# Side-chain swaps in an antibody against a Roadblock/LAMTOR2 protein

The target was a Roadblock/LAMTOR2 domain-containing protein from *Simonsiella muelleri*.

Target sequence: MSRFPKAIDILSQIQELEGAIIFNFSTKEILGKITREIDLTAVVDILSTTVKHHQNLICELELLDMIEQTLITSNSYYHITYIVPQFDNVAVHAVVSRYTMLPYTIKMLEDAVYSMR

Starting Fv, numbered sequentially along each chain: VH: QVQLVQSGAEVKKPGASVKVSCRASGYDLEYRQYSWVRQAPGQGLEWMGWIISHVEMTDYSQKLQGRVTMTTDTSTNTVYMELRTLQSDDTAVYYCARMVPETKDGDNDYNFDVWGQGTTVTVSS VL: DVVMTQSPLSLPVTLGQPASISCRSSQSLKIGLGSSRLNWFQQGPGQSPRRLIYKASRRLSGVPDRFSGSGSGTDFTLKISRVEAEDVGVYYCMQDLYYPYTFGGGTKVEIK

Here is the predicted structure of the unmutated complex.
């Protein structure tokens, strides 16, 4: 069972989801996951480093700002990371088919993030 | 025990609208995908579109775009499909279905679809 | 829209014998290294449709193991290893990769 069963339930309803992971990007602890065609377990270190680099970029620019969400568009997939604001150092990463309706997927991700307590 | 119960048969004239209800029992609508599928007499299945409860997002087949509206009412656990500007070739049985994304790896305890019994809509001149 | 073509249109079968239904899509239903997004449905006489197979080869809960799906990309097959009386009906393939989702034209299975 994941630590965030409601968030996992919401994420699991995304038809085009290929994999998702809820993780602490400081400790690299996995707090929940969904594995369909893509298992994200092996890349939690890389995901954590990526989040930290994006945070460092904002810090270096002296913007006094916080990352909410990043999107990487590849040929076949969208890769989406959401920072979970109610917990220190927690993020959700999802990989979805490029053929998803992106506004729908983002809304589902947002609702999953804000269900975490 | 999970059921989808649809409203009764409808007879309409061309140009009218029809609104079919699909009530979920034994199960909350929350964040579930509901599809509507129709079947003209003696013909195959046609996907009409889907709606996700709580998100209020829909996608409709291009053929029906502009004539169809799907909505949910979470207080009554009901999904609705309204088809406007009816023509005789809209005569069909209309099904609602809740389809699961089919993975066991999430915390979802259900791994099965649920179909409504169908609603016959007849559009007669 | 993705066109799904089934064959045969009608398939008379003797009880206890195997049956095989073909489905071809106008586009590949595979993304990356993932499973093909192809579903098989069954509709008995006077009944609502029922999904048997998803992702080309995975049976849903409660579907008998005499049903099997195979194929990848554009070409798919549903097999019934030993047809039973309750298997009479129309079978449809459906793709769920590209919006709008589309069904094949159906294959009617009936007992000789």
């Amino acid at each position: 069972m994941s630590r965030f069963p409601k968030a996992i339930d919401i994420l699991s309803q995304i038809q085009e989801l290929e994999g998702a992971i809820i993780f602490n990007f400081s400790t690299k602890e996995i707090l929940g996951k969904i594995t369909r065609e893509i298992d994200l377990t092996a890349v939690v270190d890389i995901l954590s480093t990526t989040v930290k680099h994006h945070q460092n970029l904002i810090c270096e620019l002296e913007l006094l700002d916080m990352i909410e969400q990043t999107l990487i568009t590849s040929n076949s997939y969208y890769h989406i990371t959401y920072i979970v604001p109610q917990f220190d150092n927690v993020a959700v990463h999802a990989v979805v088919s490029r053929y998803t309706m992106l506004p729908y997927t983002i809304k589902m991700l947002e609702d999953a993030v804000y269900s975490m307590r | 025990q999970v059921q989808l119960v649809q409203s009764g048969a409808e007879v309409k004239k061309p140009g009218a609208s029809v609104k079919v209800s699909c009530r979920a029992s034994g199960y909350d609508l929350e964040y579930r995908q509901y599809s509507w599928v129709r079947q003209a007499p003696g013909q195959g299945l046609e996907w009409m579109g889907w709606i996700i409860s709580h998100v209020e997002m829909t996608d409709y087949s291009q053929k029906l775009q502009g004539r169809v509206t799907m909505t949910t009412d979470t207080s009554t656990n009901t999904v609705y499909m309204e088809l406007r500007t009816l023509q005789s070739d809209d005569t069909a049985v209309y099904y609602c279905a809740r389809m699961v994304p089919e993975t066991k790896d999430g915390d979802n305890d259900y791994n099965f679809d649920v179909w409504g019994q169908g609603t016959t809509v007849t559009v007669s001149s | 829209d993705v066109v799904m073509t089934q064959s045969p249109l009608s398939l008379p079968v003797t009880l206890g014998q195997p049956a095989s239904i073909s489905c071809r899509s106008s586009q590949s239903l595979k993304i990356g290294l993932g499973s093909s997004r192809l579903n098989w449905f069954q509709q008995g006489p006077g009944q609502s449709p029922r999904r048997l197979i998803y992702k080309a080869s995975r049976r849903l809960s409660g579907v008998p193991d005499r049903f099997s799906g195979s194929g990848s990309g554009t070409d798919f097959t549903l097999k019934i290893s030993r047809v039973e009386a309750e298997d009479v009906g129309v079978y449809y393939c459906m793709q769920d990769l590209y919006y709008p989702y589309t069904f094949g034209g159906g294959t009617k299975v009936e007992i000789k």

All structures and effects on binding described here were predicted by computer, not measured in a laboratory.

## The VL loops and the target's strands and loops

The first design made the swap VL G32S, at a glycine that grazed target S76 and Y77. The change was predicted to impair binding, so the starting Fv remained the incumbent, the best design so far. Serine rested against target Y77, but VL I31 lost target S76, suggesting that even a small side chain disturbed the loop.

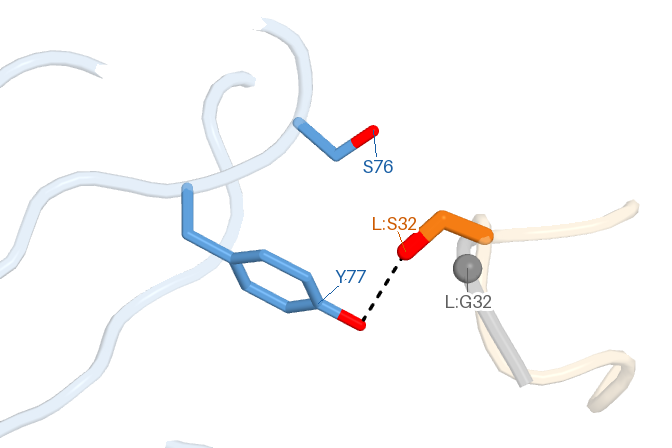
VL G32S near target S76 and Y77, with the old residue gray, the new one orange and target residues blue. Each close-up shows one of several predicted models, with close polar atoms joined by dashes; the text goes by what most predictions agree on, which may be fewer bonds.

VL R37F replaced an arginine that hydrogen-bonded to the backbone of target Q15. This variant was modelled as a far weaker binder than the incumbent. No reliable bound structure emerged, although phenylalanine's inability to donate that bond offered a possible cause.

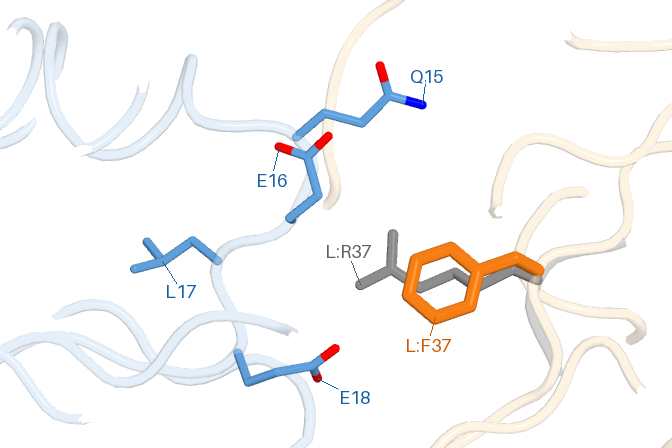
VL R37F with target Q15, E16, L17 and E18.

VL R58T changed an arginine salt-bridged to target E37. The binder bearing it was expected to stick about as well as the incumbent, which was retained. Threonine made no lasting contact, while VH E102 paired with target R36. Either that compensated or the original bridge mattered little.

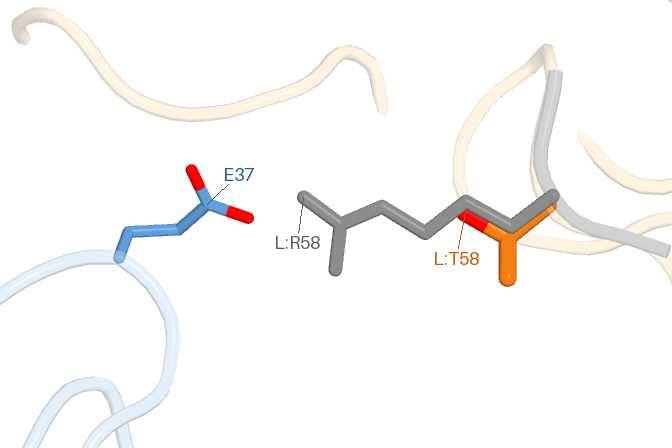
VL R58T with target E37.

VL I31R replaced an isoleucine lying against target S76, S97 and Y99. The prediction was a looser binder than the incumbent. Arginine kept only target Y99, so this patch probably suited a compact hydrophobic group better than a long, charged one.

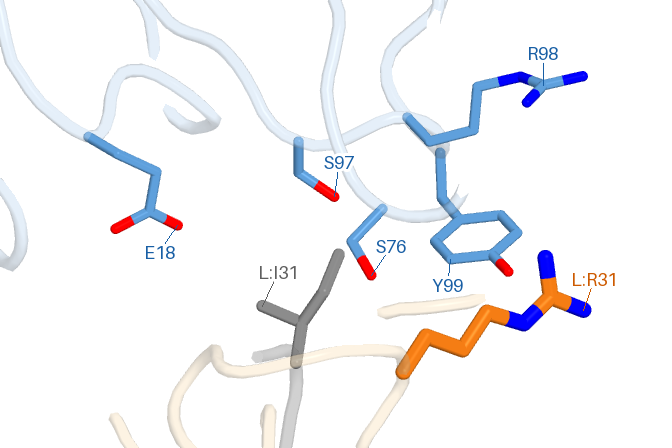
VL I31R with target E18, S76, S97, R98 and Y99.

## CDR-H1 and the surrounding loops

VH R32H + VH T103D altered an arginine that bridged to target D9 and touched Q13, and a threonine against target R36. Swapped into the incumbent, the pair impaired predicted binding. Histidine hydrogen-bonded to target Q13 without the bridge, and aspartate found no steady partner. VH E30 also lost target K6. Lost charge pairing may have been responsible, but neither swap was tested alone.

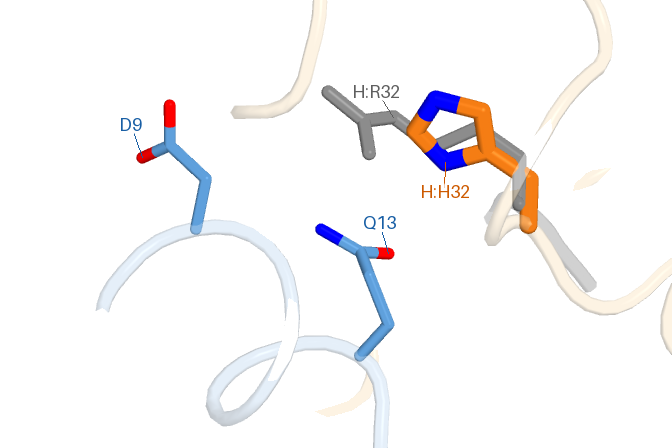
VH R32H with target D9 and Q13.

VL Y98H changed a ring that leaned on target Y99. This variant was predicted to be a stronger binder and became the incumbent. Histidine kept the contact, while VL I31 shifted from target Y99 to Y77. The smaller ring may have let the loops settle differently, though the contacts did not clearly explain the gain.

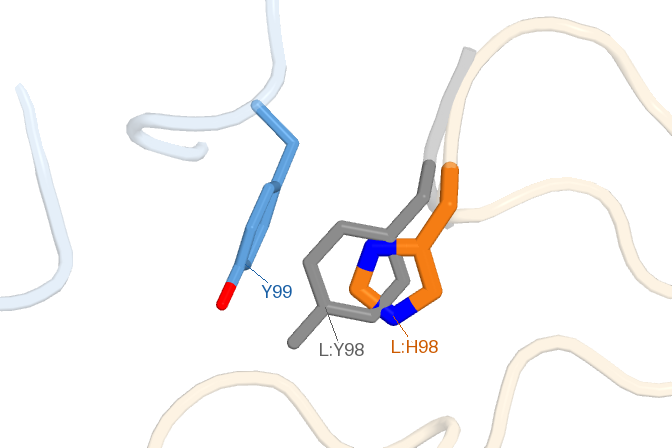
VL Y98H with target Y99.

VH Q33R + VL I31L replaced a glutamine that brushed target Q15 and an isoleucine now against target Y77 and S97. The binder bearing both was computed to stick better than the incumbent, and both were carried forward. Arginine lay against target Q15 and Y104, hydrogen-bonded to that tyrosine and formed a salt bridge with target E16. Leucine spread across target E18, S76, Y77, S97 and Y99. Charge pairing, shape fit or both could have helped.

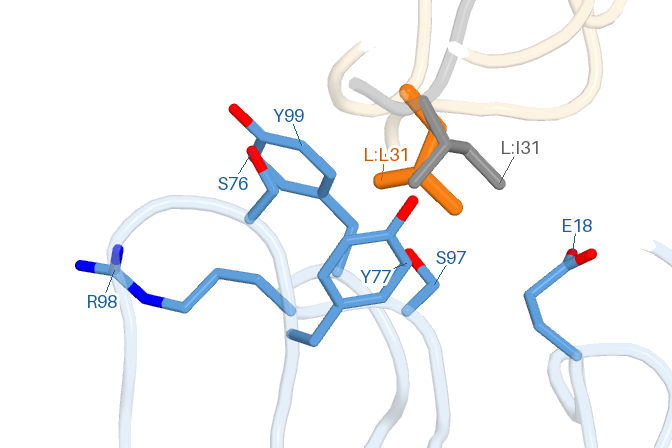
VL I31L with target E18, S76, Y77, S97, R98 and Y99.

VH R32Y replaced the arginine that paired with target D9 and touched Q13. The modelled outcome was a looser binder than the incumbent. Tyrosine retained target Q13 but could form no salt bridge. As with histidine earlier, VH H54 took over VH Y31's hydrogen bond to target D111. Both results suggested a preference for positive charge opposite target D9.

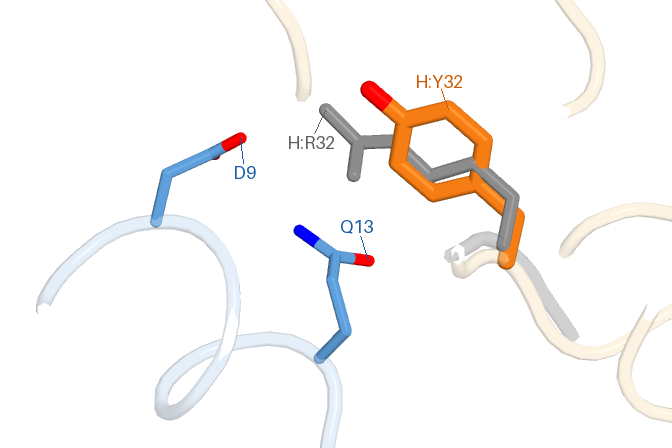
VH R32Y with target D9 and Q13.

VH R33Y + VL R58F exchanged arginines for aromatics, the first having engaged target Q15, E16 and Y104, the second target E37. Introduced into the incumbent, they sharply impaired predicted binding. Tyrosine touched only target Q13 and Q15, and phenylalanine held no stable contact. Since VL position 58 had tolerated threonine, losing VH R33 seemed the likelier cause, though phenylalanine could have carried its own cost.

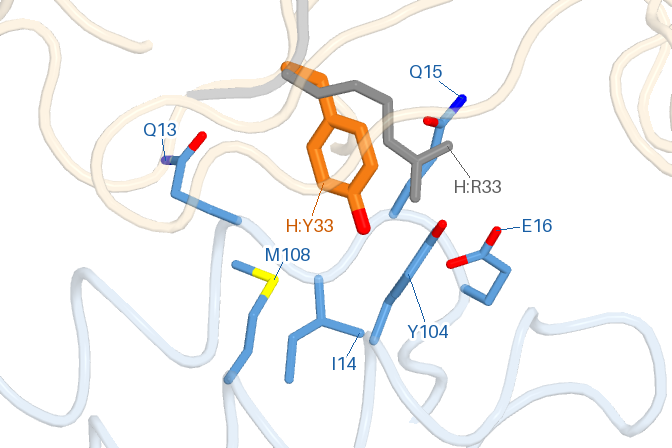
VH R33Y with target Q13, Q15, E16 and Y104.

VH E30S + VL R37G changed a glutamate paired with target K6 and an arginine now paired with target E18 and E37. This variant was computed to be far weaker than the incumbent. Neither new residue engaged the target steadily. VH D28 picked up target K6, but VL L31 lost target S76, Y77 and S97. Together with the phenylalanine result, this suggested that VL R37 helped anchor its loop.

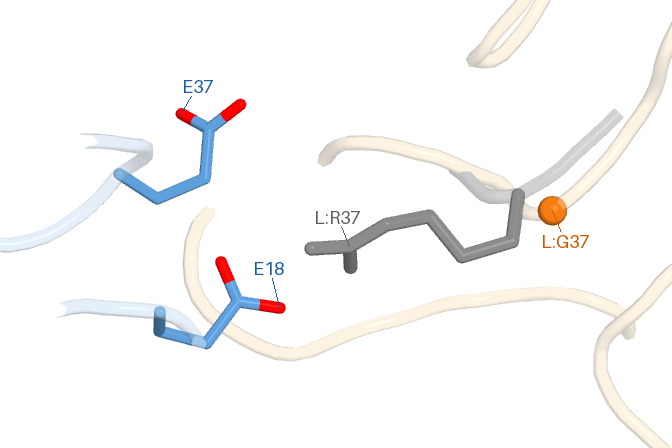
VL R37G with target E18 and E37.

## Packing around target S76, Y99 and Y104

VL G32I + VL L97I altered the glycine skimming target S76 and Y77 and a leucine against target Y99. The binder bearing them was expected to stick worse than the incumbent. VL I97 kept its partner, while VL I32 took over target S76 from VL L31. That echoed the serine result and hinted at crowding, although the swaps were not separated.

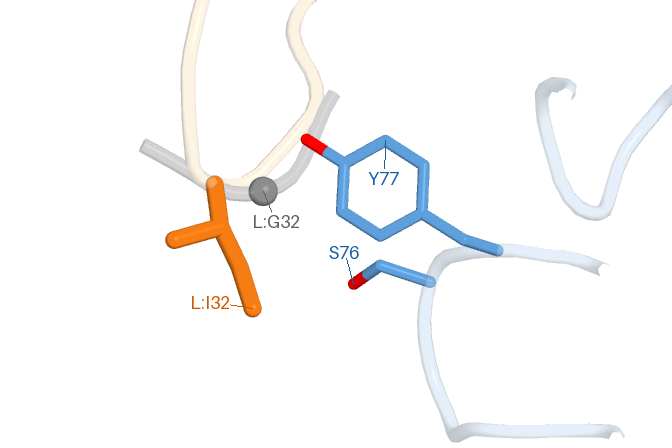
VL G32I with target S76 and Y77.

VH P101F + VL L31I replaced a proline against target Q13 and Q15 and the leucine spanning target E18, S76, Y77, S97 and Y99. The prediction was a much looser binder than the incumbent. Phenylalanine kept only target Q15, isoleucine kept only target S76 and Y99, and VH E102 approached the like-charged target E37. Poorer packing and repulsion may both have contributed.

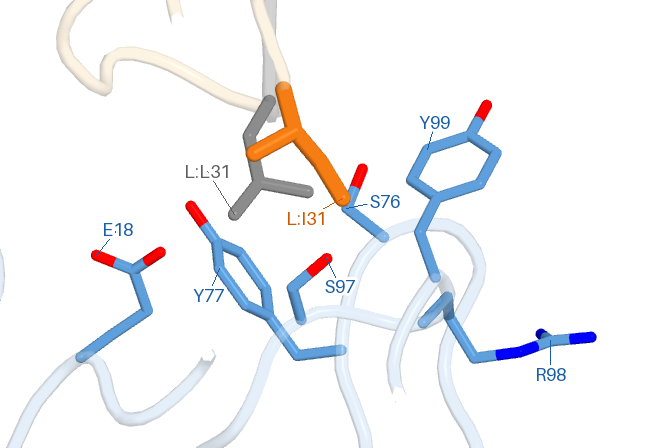
VL L31I with target E18, S76, Y77, S97, R98 and Y99.

VH I52V shortened a side chain resting on target Y104. Swapped into the incumbent, it boosted predicted binding and was kept. Valine preserved the contact, VH V55 reached target M108, and VH R98 hydrogen-bonded to target Q13, although VH M57 lost target K107. Slightly less bulk perhaps let neighbouring residues seat better.

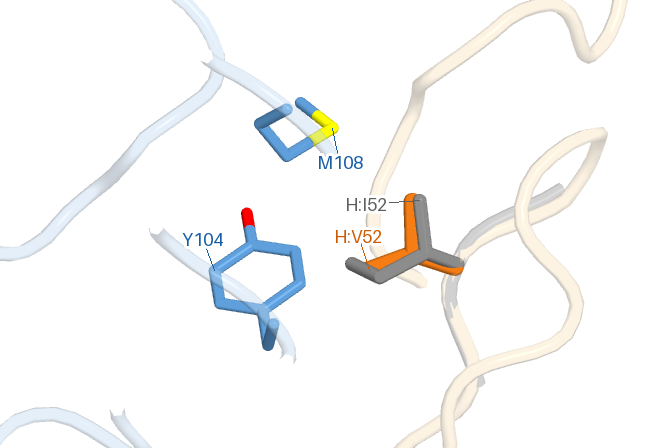
VH I52V with target Y104 and M108.

## Polar contacts around target S76, E37 and E16

VL G32N replaced the glycine, whose backbone now hydrogen-bonded to target S76. This variant was modelled as weaker than the incumbent. Asparagine pressed against target S76 and Y77 without that bond, and salt bridges from VL R37 to target E37 and VL K55 to target E18 disappeared. The loop apparently needed glycine's small size or backbone freedom.

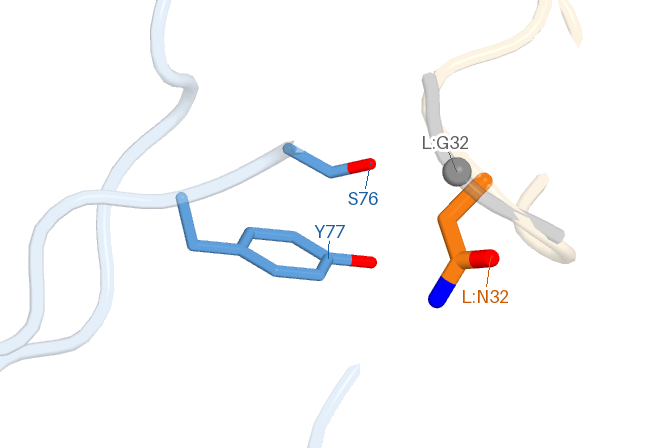
VL G32N with target S76 and Y77.

VL G32N + VL G34R changed that same glycine and another that lightly touched target E37. The binder bearing both was predicted to stick worse than the incumbent. Arginine hydrogen-bonded to the backbone of target E37, but VL S35 lost its backbone bond to that residue, and asparagine only skimmed the target. The new bond seemingly could not offset these losses.

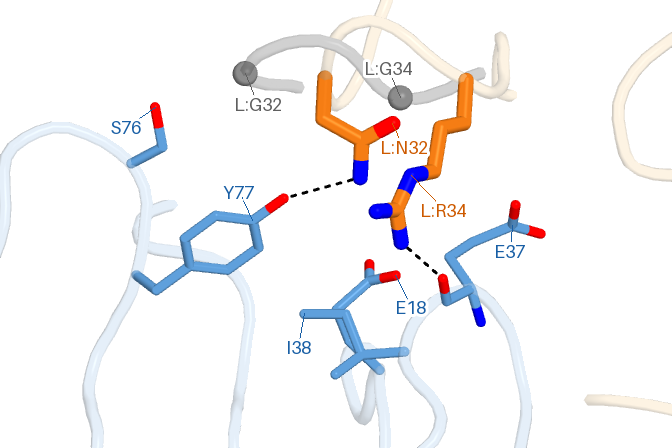
VL G32N + VL G34R with target E18, E37, I38, S76 and Y77.

VL S35K replaced a serine that hydrogen-bonded to target E37 through backbone and side chain. The computed result was a binder likely on par with the incumbent, which stayed. Lysine lay against target E37 without a salt bridge, and VL R37 lost its bridge there. New contacts from VH K104 to target R36 may have balanced the losses.

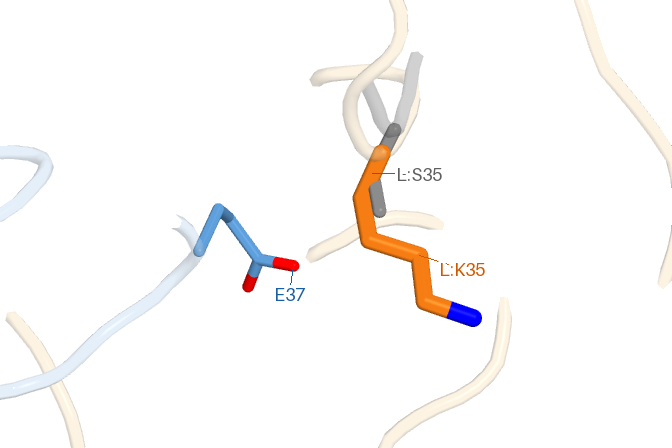
VL S35K with target E37.

VH R33Q reverted the arginine engaging target Q15, E16 and Y104. Placed in the incumbent, the swap impaired predicted binding. Glutamine touched and hydrogen-bonded to target Q15 but lost the other partners. This isolated the arginine's benefit, which probably came from its reach and charge.

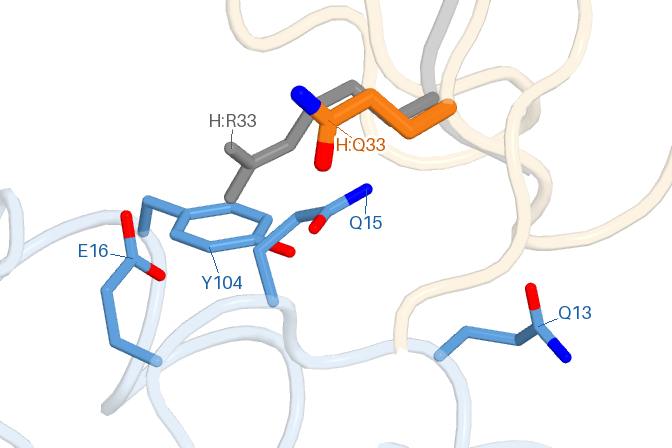
VH R33Q with target Q13, Q15, E16 and Y104.

## The whole interface

The best design carried VH Q33R + VH I52V + VL I31L + VL Y98H. It was predicted to bind far better than the starting Fv, with a confidently modelled interface.

Final sequence: VH: QVQLVQSGAEVKKPGASVKVSCRASGYDLEYRRYSWVRQAPGQGLEWMGWIVSHVEMTDYSQKLQGRVTMTTDTSTNTVYMELRTLQSDDTAVYYCARMVPETKDGDNDYNFDVWGQGTTVTVSS VL: DVVMTQSPLSLPVTLGQPASISCRSSQSLKLGLGSSRLNWFQQGPGQSPRRLIYKASRRLSGVPDRFSGSGSGTDFTLKISRVEAEDVGVYYCMQDLHYPYTFGGGTKVEIK

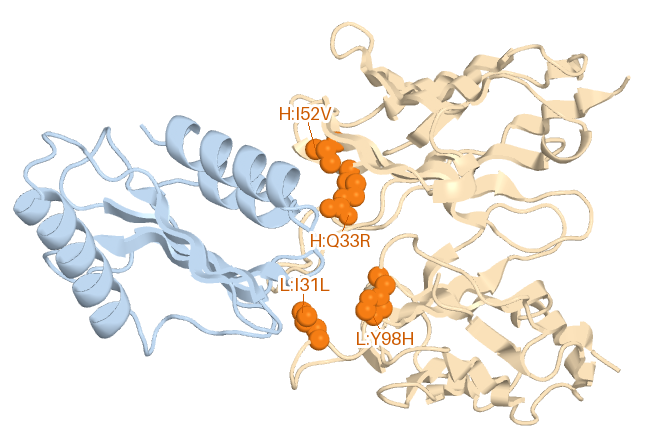
The final complex, with the target pale blue, the binder pale orange and side chains that differ from the start as orange spheres.

The predictions favored arginines facing the target's acidic residues: VH R32 at target D9, VH R33 at target E16, and VL R37 at target E18 and E37. Positive charge was not useful everywhere, since removing it at VL position 58 or adding it at VL position 35 changed little.

They also favored modestly sized side chains against the target's tyrosines: VH V52 at target Y104 and VL H98 at target Y99. VL position 31 suited an aliphatic residue, with leucine packing most broadly, though its benefit was never isolated. VH Y31, W50, V55 and M57 supplied further packing but went untested.

For predicted affinity, the changes to avoid were replacing the anchoring arginines with neutral or aromatic residues, putting a long, charged residue at VL position 31, and giving VL G32 a side chain.